The target is an LTXXQ motif family protein from Rhizobiaceae, or possibly one domain of it. Its site is mostly helical, combining hydrophobic side chains with acidic, basic and polar ones.

Target sequence: MMRSLLSPAAQLSRTEDARRQTQKQLQIIERQITRRMTAILPQIARRQSGYRRGKAPDGRTLLERYRANLAGITAERQPEVDALSRRLARQEAAIAALRDRLSLSEAYPHTNREG

The starting antibody Fv: VH: DVQLQESGPSLVKPSQTLSLTCSVTGDSITSGEWSWIRKFPGNRLEYMGYVYGGVITKYNPSLKSRISITRDTSKNQYYLDLNSVTTEDTATYYCANLSKNYWGQGTLVTVSA VL: DIVLTQSPATLSVTPGNSVSLSCRASQSVGNVLHWYQQKSHESPRLLIKYASTRLSGIPSRFRGRGRGTRFRLSINSVETEDFGMYFCQQPLYQPPTFGGGTKLEIK

Structure prediction before any mutation:
């Protein structure tokens, strides 16, 4: 309903705000994944050490386990990320179209006759 | 089988933004660590940063205020933007996925007035 | 940042002789250190991963050893195709870092 009442400039501002919110949602997911990975690090190192009868895990094992967990955790969030990414793409296309329309309407505002 | 290819300008003026594209064929960029690495004229290599899963980025702290790495999964491409370049940014730029041992051919970018 | 210091900067060798290249890390990277070769006009080529594991297709004359902060790459009986740059690299800590390189050249 409200879209049909907005000027192109107001529509642009509203769409830019919506894009900013979509970007913020993606940033929140990134922070959530990072926090889960940080929380897992002690478990990856401790489980390997204690379970292998006093043997500390080597660096290769730690890195490979980290990468496997990151892939799994990221994959759990992939549908959410994909949906937000598609929304962001639509918002960017709408912003570009509105900027083009406003640029054309501003190119020839009127003609001065002094002279 | 898998190919990474850099594209973009070979000459950029100081203070401008260096923008490069990595086009990936034979594998999907939706997962994994997709990075940019550069080699300076003195053969020094610098890891610049990566994007992972479309949401995670990590940048070399020496570049943090100037670098952005993004992707477009519909084109299977990822990008480097390096702002406010100086002649010290003259280098051969590689796109790479080190964990899978993928490297692009490299593209020389010269920053000169 | 983890600094990888390679020495010597340049190694001149007659084909058939053996050489050893050094890489020292500013703090322990465990066994997580890789070796790359880069010839003129080519991209880096991974030779050795995790200090000592050769990749498929890499000749057995390339051998890596080391752990912690001290690593070496040995090339037994250097061949003419071996000349070029050699870099060590650590991916364990962010940011990943490369050594300054050793140039292997014909004597």
């Amino acid at each position: 309903m409200m879209r049909s009442l907005l000027s192109p400039a107001a529509q642009l501002s509203r769409t830019e705000d919506a894009r900013r919110q979509t970007q913020k949602q993606l940033q929140i997911i990134e922070r959530q994944i990072t926090r889960r990975m940080t929380a897992i690090l002690p478990q990856i190192a401790r489980r390997q050490s204690g379970y292998r009868r006093g043997k500390a895990p080597d660096g290769r094992t730690l890195l490979e386990r980290y990468r496997a967990n990151l892939a799994g955790i990221t994959a759990e969030r992939q549908p959410e990320v994909d949906a937000l990414s598609r929304r962001l793409a639509r918002q960017e296309a709408a912003i570009a179209a509105l900027r083009d329309r406003l640029s054309l309407s501003e190119a020839y505002p009127h003609t001065n006759r002094e002279g | 089988d898998v190919q990474l290819q850099e594209s973009g300008p070979s000459l950029v003026k100081p203070s401008q933004t260096l923008s490069l594209t990595c086009s990936v064929t034979g594998d999907s960029i939706t997962s994994g660590e997709w990075s940019w690495i550069r080699k300076f004229p003195g053969n020094r290599l610098e890891y610049m940063g990566y994007v992972y899963g479309g949401v995670i980025t990590k940048y070399n702290p020496s570049l943090k205020s100037r670098i952005s790495i993004t992707r477009d999964t519909s084109k299977n491409q990822y990008y480097l933007d390096l702002n406010s370049v100086t002649t010290e940014d003259t280098a051969t730029y590689y796109c790479a996925n080190l964990s899978k041992n993928y490297w692009g051919q490299g593209t020389l970018v010269t920053v000169s007035a | 940042d983890i600094v990888l210091t390679q020495s010597p900067a340049t190694l001149s060798v007659t084909p058939g002789n053996s050489v050893s290249l050094s890489c020292r890390a500013s703090q322990s990277v465990g066994n997580v250190l890789h070796w790359y070769q880069q010839k003129s006009h080519e991209s880096p080529r991974l030779l050795i991963k995790y200090a000592s594991t050769r990749l498929s297709g890499i000749p057995s004359r390339f051998r890596g050893r080391g752990r912690g902060t001290r690593f070496r790459l040995s090339i037994n009986s250097v061949e003419t195709e071996d000349f070029g740059m050699y870099f060590c690299q650590q991916p364990l800590y962010q940011p990943p870092t490369f050594g300054g390189g050793t140039k292997l050249e014909i004597k």

Binder residues are marked HC (heavy chain) or LC (light chain), and unmarked residues are the target's. Numbering is sequential along each chain. All structures, and all verdicts on binding, come from computation rather than measurement.

## Step 1: LC 50

Problem: What does LC Y50K, in CDR-L2, do to the starting design?

Solution: It is predicted to bind far worse. The tyrosine lies against R60, whereas the lysine variant cannot be placed reliably. Replacing an aromatic ring with a positive charge beside arginine probably invites repulsion.

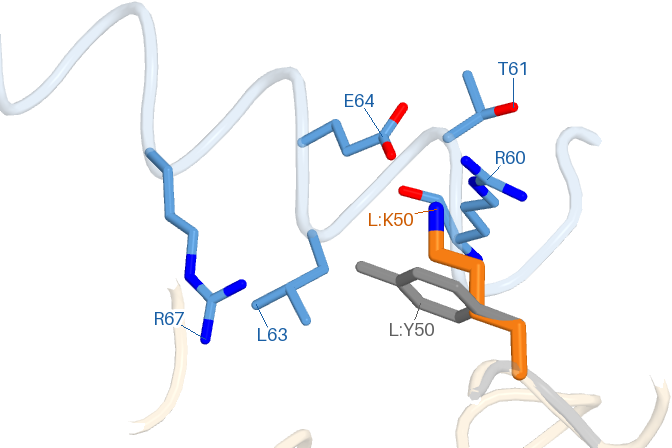
LC Y50K overlaid on the earlier pose near R60, L63 and E64, with the old side chain gray, the new one orange and target residues blue. Throughout, dashed lines are the polar contacts of just the one model drawn; the description keeps to bonds found in a majority of the models.

## Step 2: HC 52 and 53

Problem: How do HC Y52L and HC G53F, both in CDR-H2, fare together?

Solution: The pair is computed to be strongly unfavorable. The tyrosine rests on L70 and T74, and the glycine grazes T74, Q78 and V81. The variant has no dependable pose, so lost packing and added bulk both remain suspects.

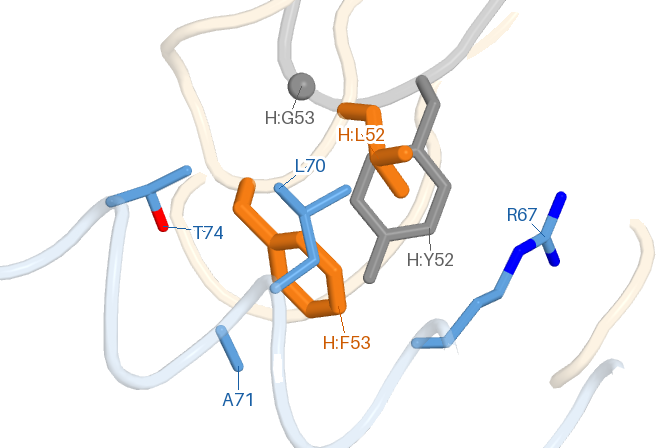
HC Y52L and HC G53F with R67, L70, A71 and T74.

## Step 3: LC 32

Problem: What follows from LC V32Q in CDR-L1?

Solution: Predicted binding is much worse. Valine sits against G59, but with glutamine the docking becomes uncertain. A longer, polar side chain may fit poorly so near the target's backbone.

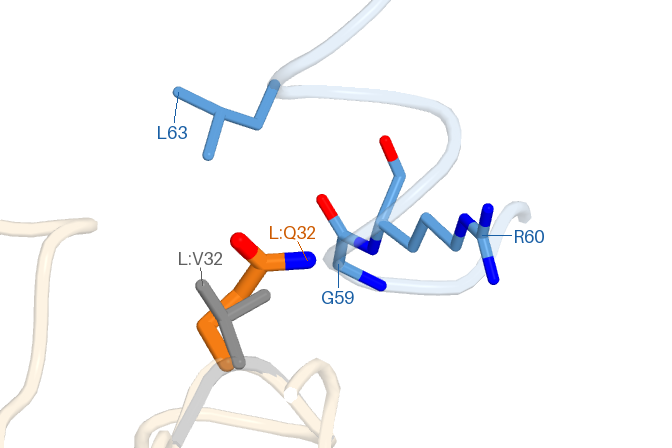
LC V32Q overlaid on the earlier pose beside G59, R60 and L63.

## Step 4: HC 53 and LC 31

Problem: What happens with HC G53E plus LC N31E, in CDR-L1?

Solution: This design is predicted to bind far worse. HC E53 packs against A71 and T74, where glycine made little contact. LC E31 loses asparagine's hydrogen bond to the R60 backbone and approaches D58, a possible source of repulsion.

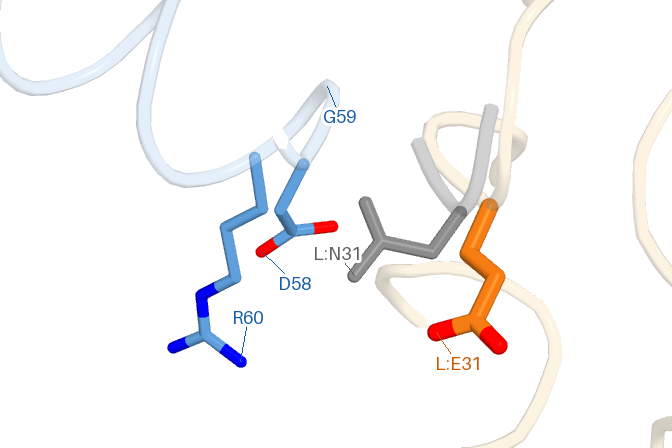
LC N31E beside D58, G59 and R60.

## Step 5: HC 31

Problem: How does HC S31R, in CDR-H1, compare?

Solution: The substitution is computed to be favorable and gives the best design so far. Neither serine nor arginine touches the target consistently here, so the contacts leave the gain unexplained.

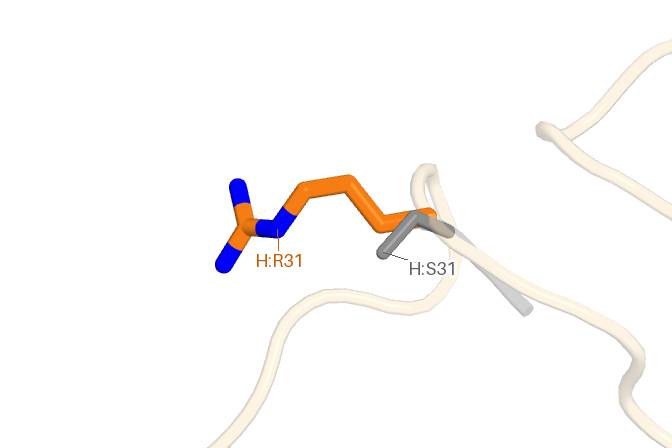
HC S31R, with no target residue near enough to draw.

## Step 6: HC 56 and LC 31

Problem: What comes of HC I56S, in CDR-H2, with LC N31D?

Solution: The variant is predicted to bind worse. Serine only brushes E30 and I33, which isoleucine packs against. LC D31 exchanges the backbone hydrogen bond for packing and a salt bridge with R60, and HC Y52 reaches A71. These gains apparently fail to cover the losses.

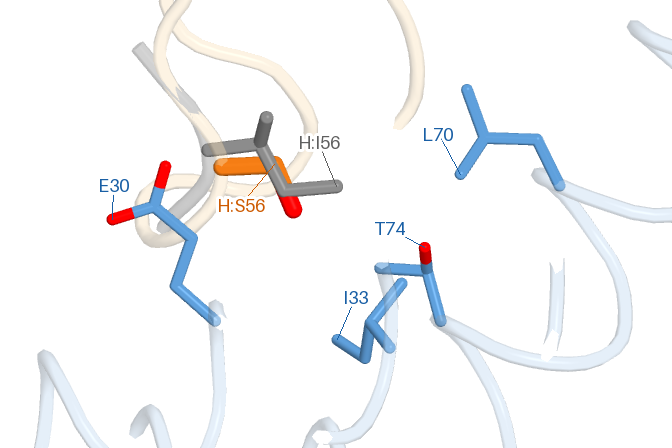
HC I56S with E30, I33, L70 and T74.

## Step 7: HC 53 and LC 96

Problem: What is the effect of HC G53S with LC P96V, in CDR-L3?

Solution: The pair is predicted to bind better, and both are kept. HC 53 has a backbone hydrogen bond to Q78 before and after, while LC 96 makes no lasting contact. HC R31 gains packing on Q78, and HC Y52 loses a hydrogen bond to the A71 backbone. Neither substitution can be credited alone.

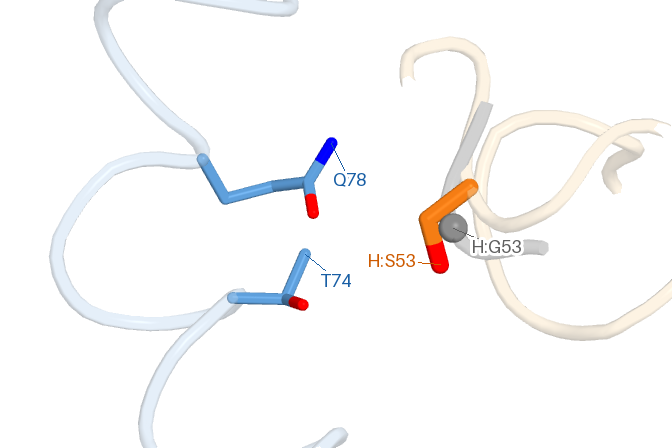
HC G53S beside T74 and Q78.

## Step 8: HC 31 and LC 31

Problem: How does HC R31S combine with LC N31D?

Solution: The combination is computed to be very unfavorable. Serine gives up arginine's packing on Q78 and the salt bridge it now makes with D82. LC D31 loses the R60 backbone bond and this time sits near the like-charged D58. Added packing, by HC I56 on I33 and LC V32 on R60, seems insufficient.

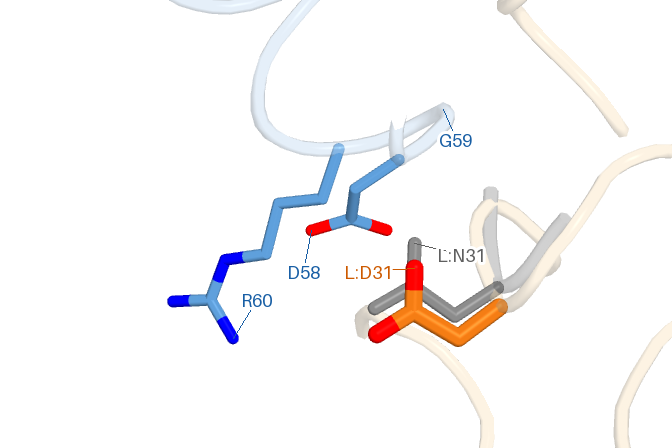
LC N31D near D58, G59 and R60.

## Step 9: HC 53 and LC 53

Problem: What results from HC S53N with LC T53D, in CDR-L2?

Solution: Together they are computed to be favorable and join the best design so far. Asparagine keeps the backbone bond to Q78, adds another hydrogen bond to it, and packs on T74 and Q78. Aspartate forms a salt bridge with R60, which threonine hardly reaches. Amide pairing and opposite charges could both contribute.

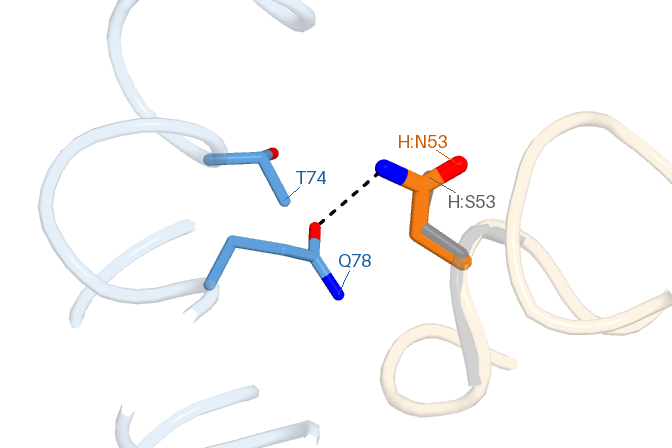
HC S53N beside T74 and Q78.

## Step 10: HC 31

Problem: What does HC R31S do by itself?

Solution: Serine is predicted to bind worse. The Q78 packing and D82 salt bridge disappear, although LC N31 gains a hydrogen bond to D58. This isolated change supports arginine, whose length and charge suit reaching D82.

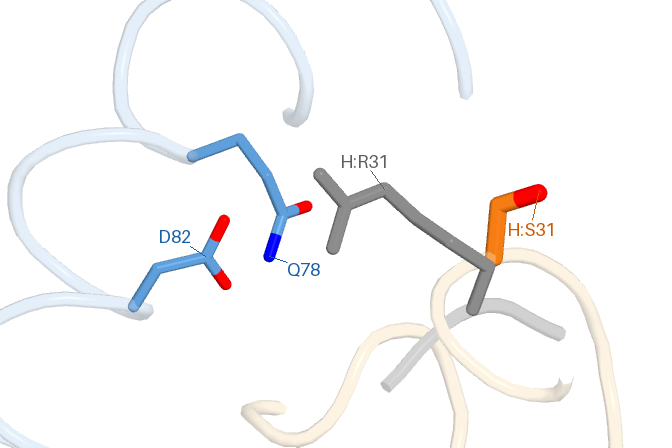
HC R31S with Q78 and D82.

## Step 11: HC 54 and LC 30

Problem: How do HC G54V, in CDR-H2, and LC G30P, in CDR-L1, fare?

Solution: They are computed to be strongly unfavorable. HC G54 skims L26, V81 and S85, whereas valine packs on V81. Proline brings LC 30 onto G59, while LC L92 loses that contact. New hydrogen bonds link HC T73 to S85 and LC R67 to the P57 backbone. Despite these additions, the loops may need glycine's flexibility.

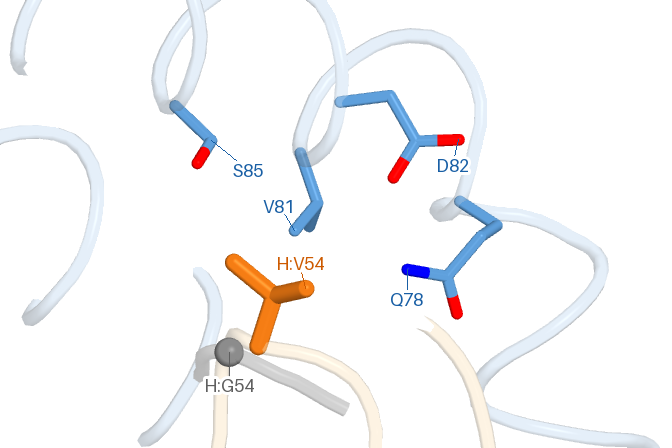
HC G54V with Q78, V81, D82 and S85.

## Step 12: HC 52

Problem: What follows from HC Y52Q?

Solution: The design is predicted to bind much worse. Glutamine retains tyrosine's contact with L70 but not T74. HC N53 loses its packing and both hydrogen bonds with Q78, though HC I56 gains contact with E30. The broad ring probably helps position the loop.

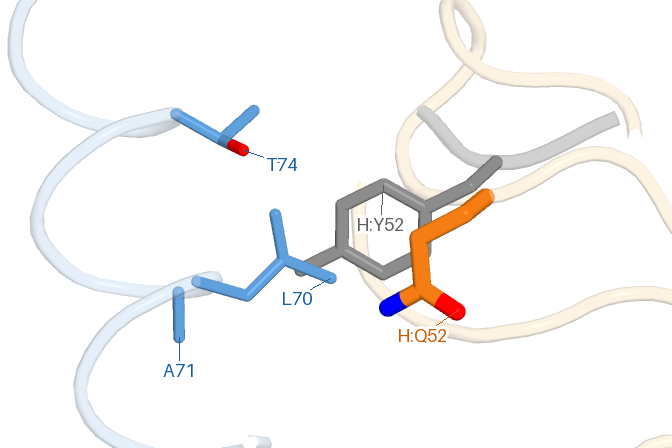
HC Y52Q beside L70, A71 and T74.

## Step 13: HC 31 and 57

Problem: What happens when HC R31S accompanies HC T57I, in CDR-H2?

Solution: Predicted binding is far worse. The arginine's contacts vanish again, and isoleucine loses threonine's backbone hydrogen bond to E30. HC N53 trades its packing and one Q78 hydrogen bond for a bond to T74, while HC I56 meets E30. The drop exceeds step 10's, suggesting that isoleucine adds a cost.

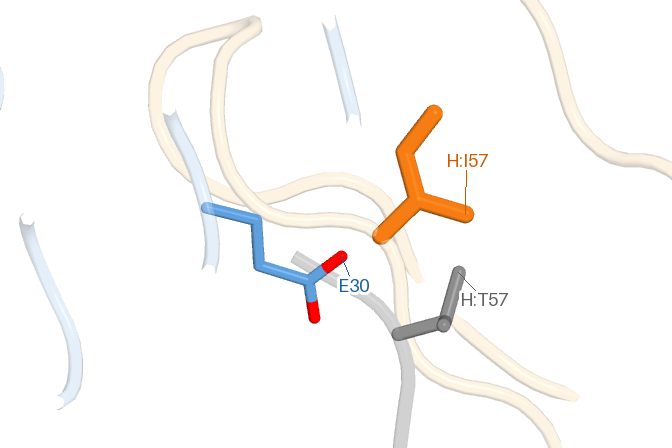
HC T57I beside E30.

## Step 14: HC 55 and 57

Problem: How do HC V55I and HC T57L, both in CDR-H2, compare?

Solution: The pair is computed to be very unfavorable. HC 55 stays on V81 but shifts from I29 and E30 to I33 and T74. Leucine preserves the backbone bond to E30, and HC I56 reaches L70. HC N53 bonds to T74 but loses packing and a hydrogen bond with Q78. Extra bulk may displace the loop.

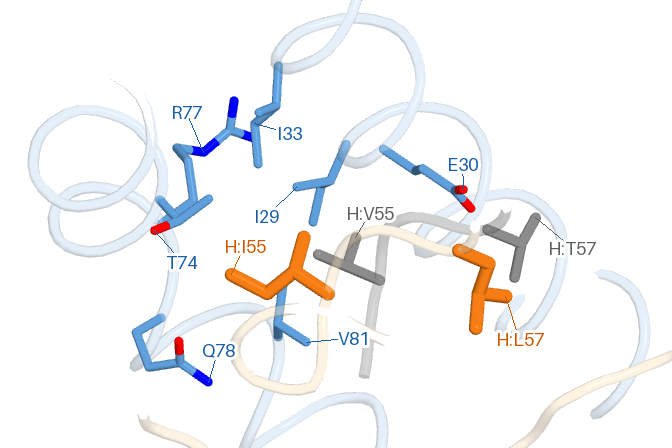
HC V55I and HC T57L with I29, E30, I33, T74, Q78 and V81.

## Step 15: HC 54 and LC 50

Problem: What comes of HC G54A with LC Y50N?

Solution: This variant is predicted to bind far worse. Alanine, like glycine, only grazes V81 and S85, and it loses L26. Asparagine still meets R60, but without an aromatic face. LC N31 loses its R60 backbone bond, while HC I56 gains E30. Either substitution could be responsible.

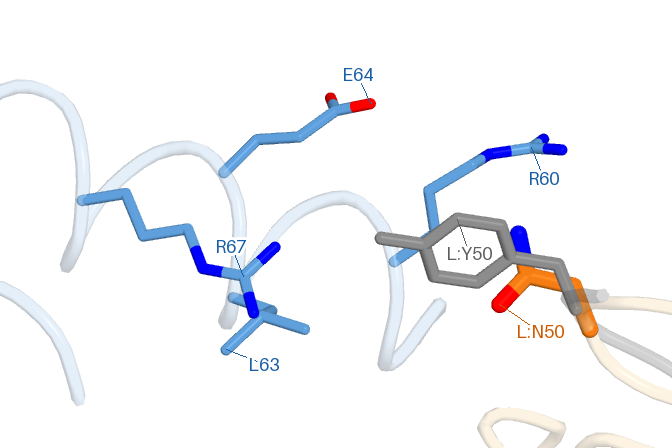
LC Y50N with R60, L63, E64 and R67.

## Step 16: LC 30 and 53

Problem: What is the effect of LC G30F with LC D53G?

Solution: The pair is computed to be unfavorable. Phenylalanine adds packing on P57 and G59, but LC L92 leaves G59, and glycine removes the R60 salt bridge. The new packing apparently does not compensate.

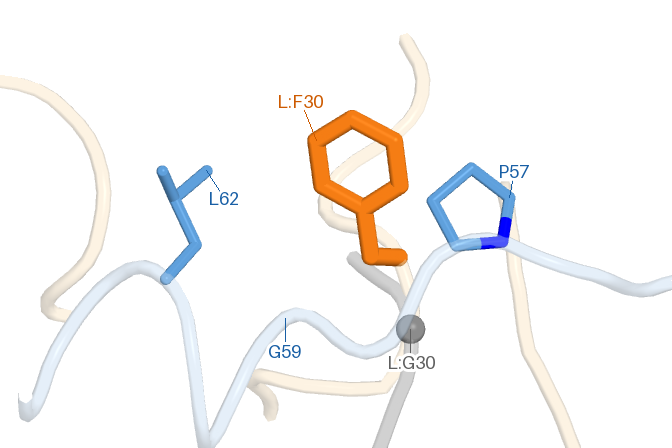
LC G30F beside P57, G59 and L62.

## What the target wants

The best design comes from step 9 and carries HC S31R, HC G53N, LC T53D and LC P96V. It is predicted to bind far better than the start, with a confidently modelled interface.

Final design: VH: DVQLQESGPSLVKPSQTLSLTCSVTGDSITRGEWSWIRKFPGNRLEYMGYVYNGVITKYNPSLKSRISITRDTSKNQYYLDLNSVTTEDTATYYCANLSKNYWGQGTLVTVSA VL: DIVLTQSPATLSVTPGNSVSLSCRASQSVGNVLHWYQQKSHESPRLLIKYASDRLSGIPSRFRGRGRGTRFRLSINSVETEDFGMYFCQQPLYQPVTFGGGTKLEIK

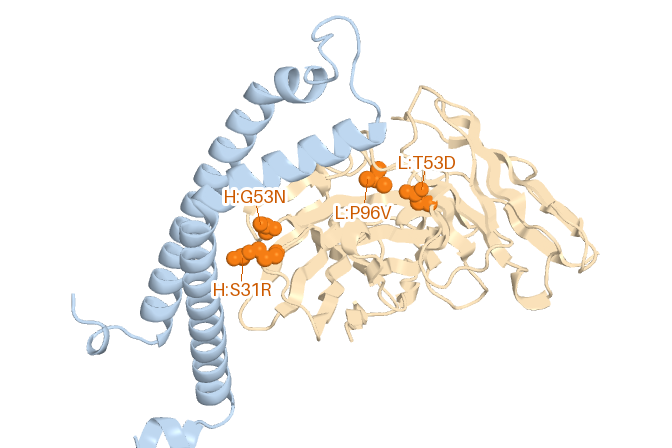
The final complex, with the target pale blue, the binder pale orange and side chains that differ from the start as orange spheres.

On the heavy chain, the predictions favor a long cation at HC 31 for D82, an aromatic ring at HC 52 over L70 and T74, and a small polar residue at HC 53 for Q78. HC V55 supplies compact packing on I29, E30 and V81, while HC T57's backbone bonds to E30 and framework HC R71 bonds to S85.

On the light chain, they favor surrounding R60 with tyrosine at LC 50, an acid at LC 53 and a neutral amide at LC 31. Hydrophobic LC V32 and LC L92 cover G59, with the leucine also meeting L63.

The predictions disfavor lysine at LC 50 and glutamine at LC 32 or HC 52. They also caution against acids at LC 31, bulkier residues at HC 55 and HC 57, and replacing the glycines at HC 54 and LC 30, although those changes appear only in pairs.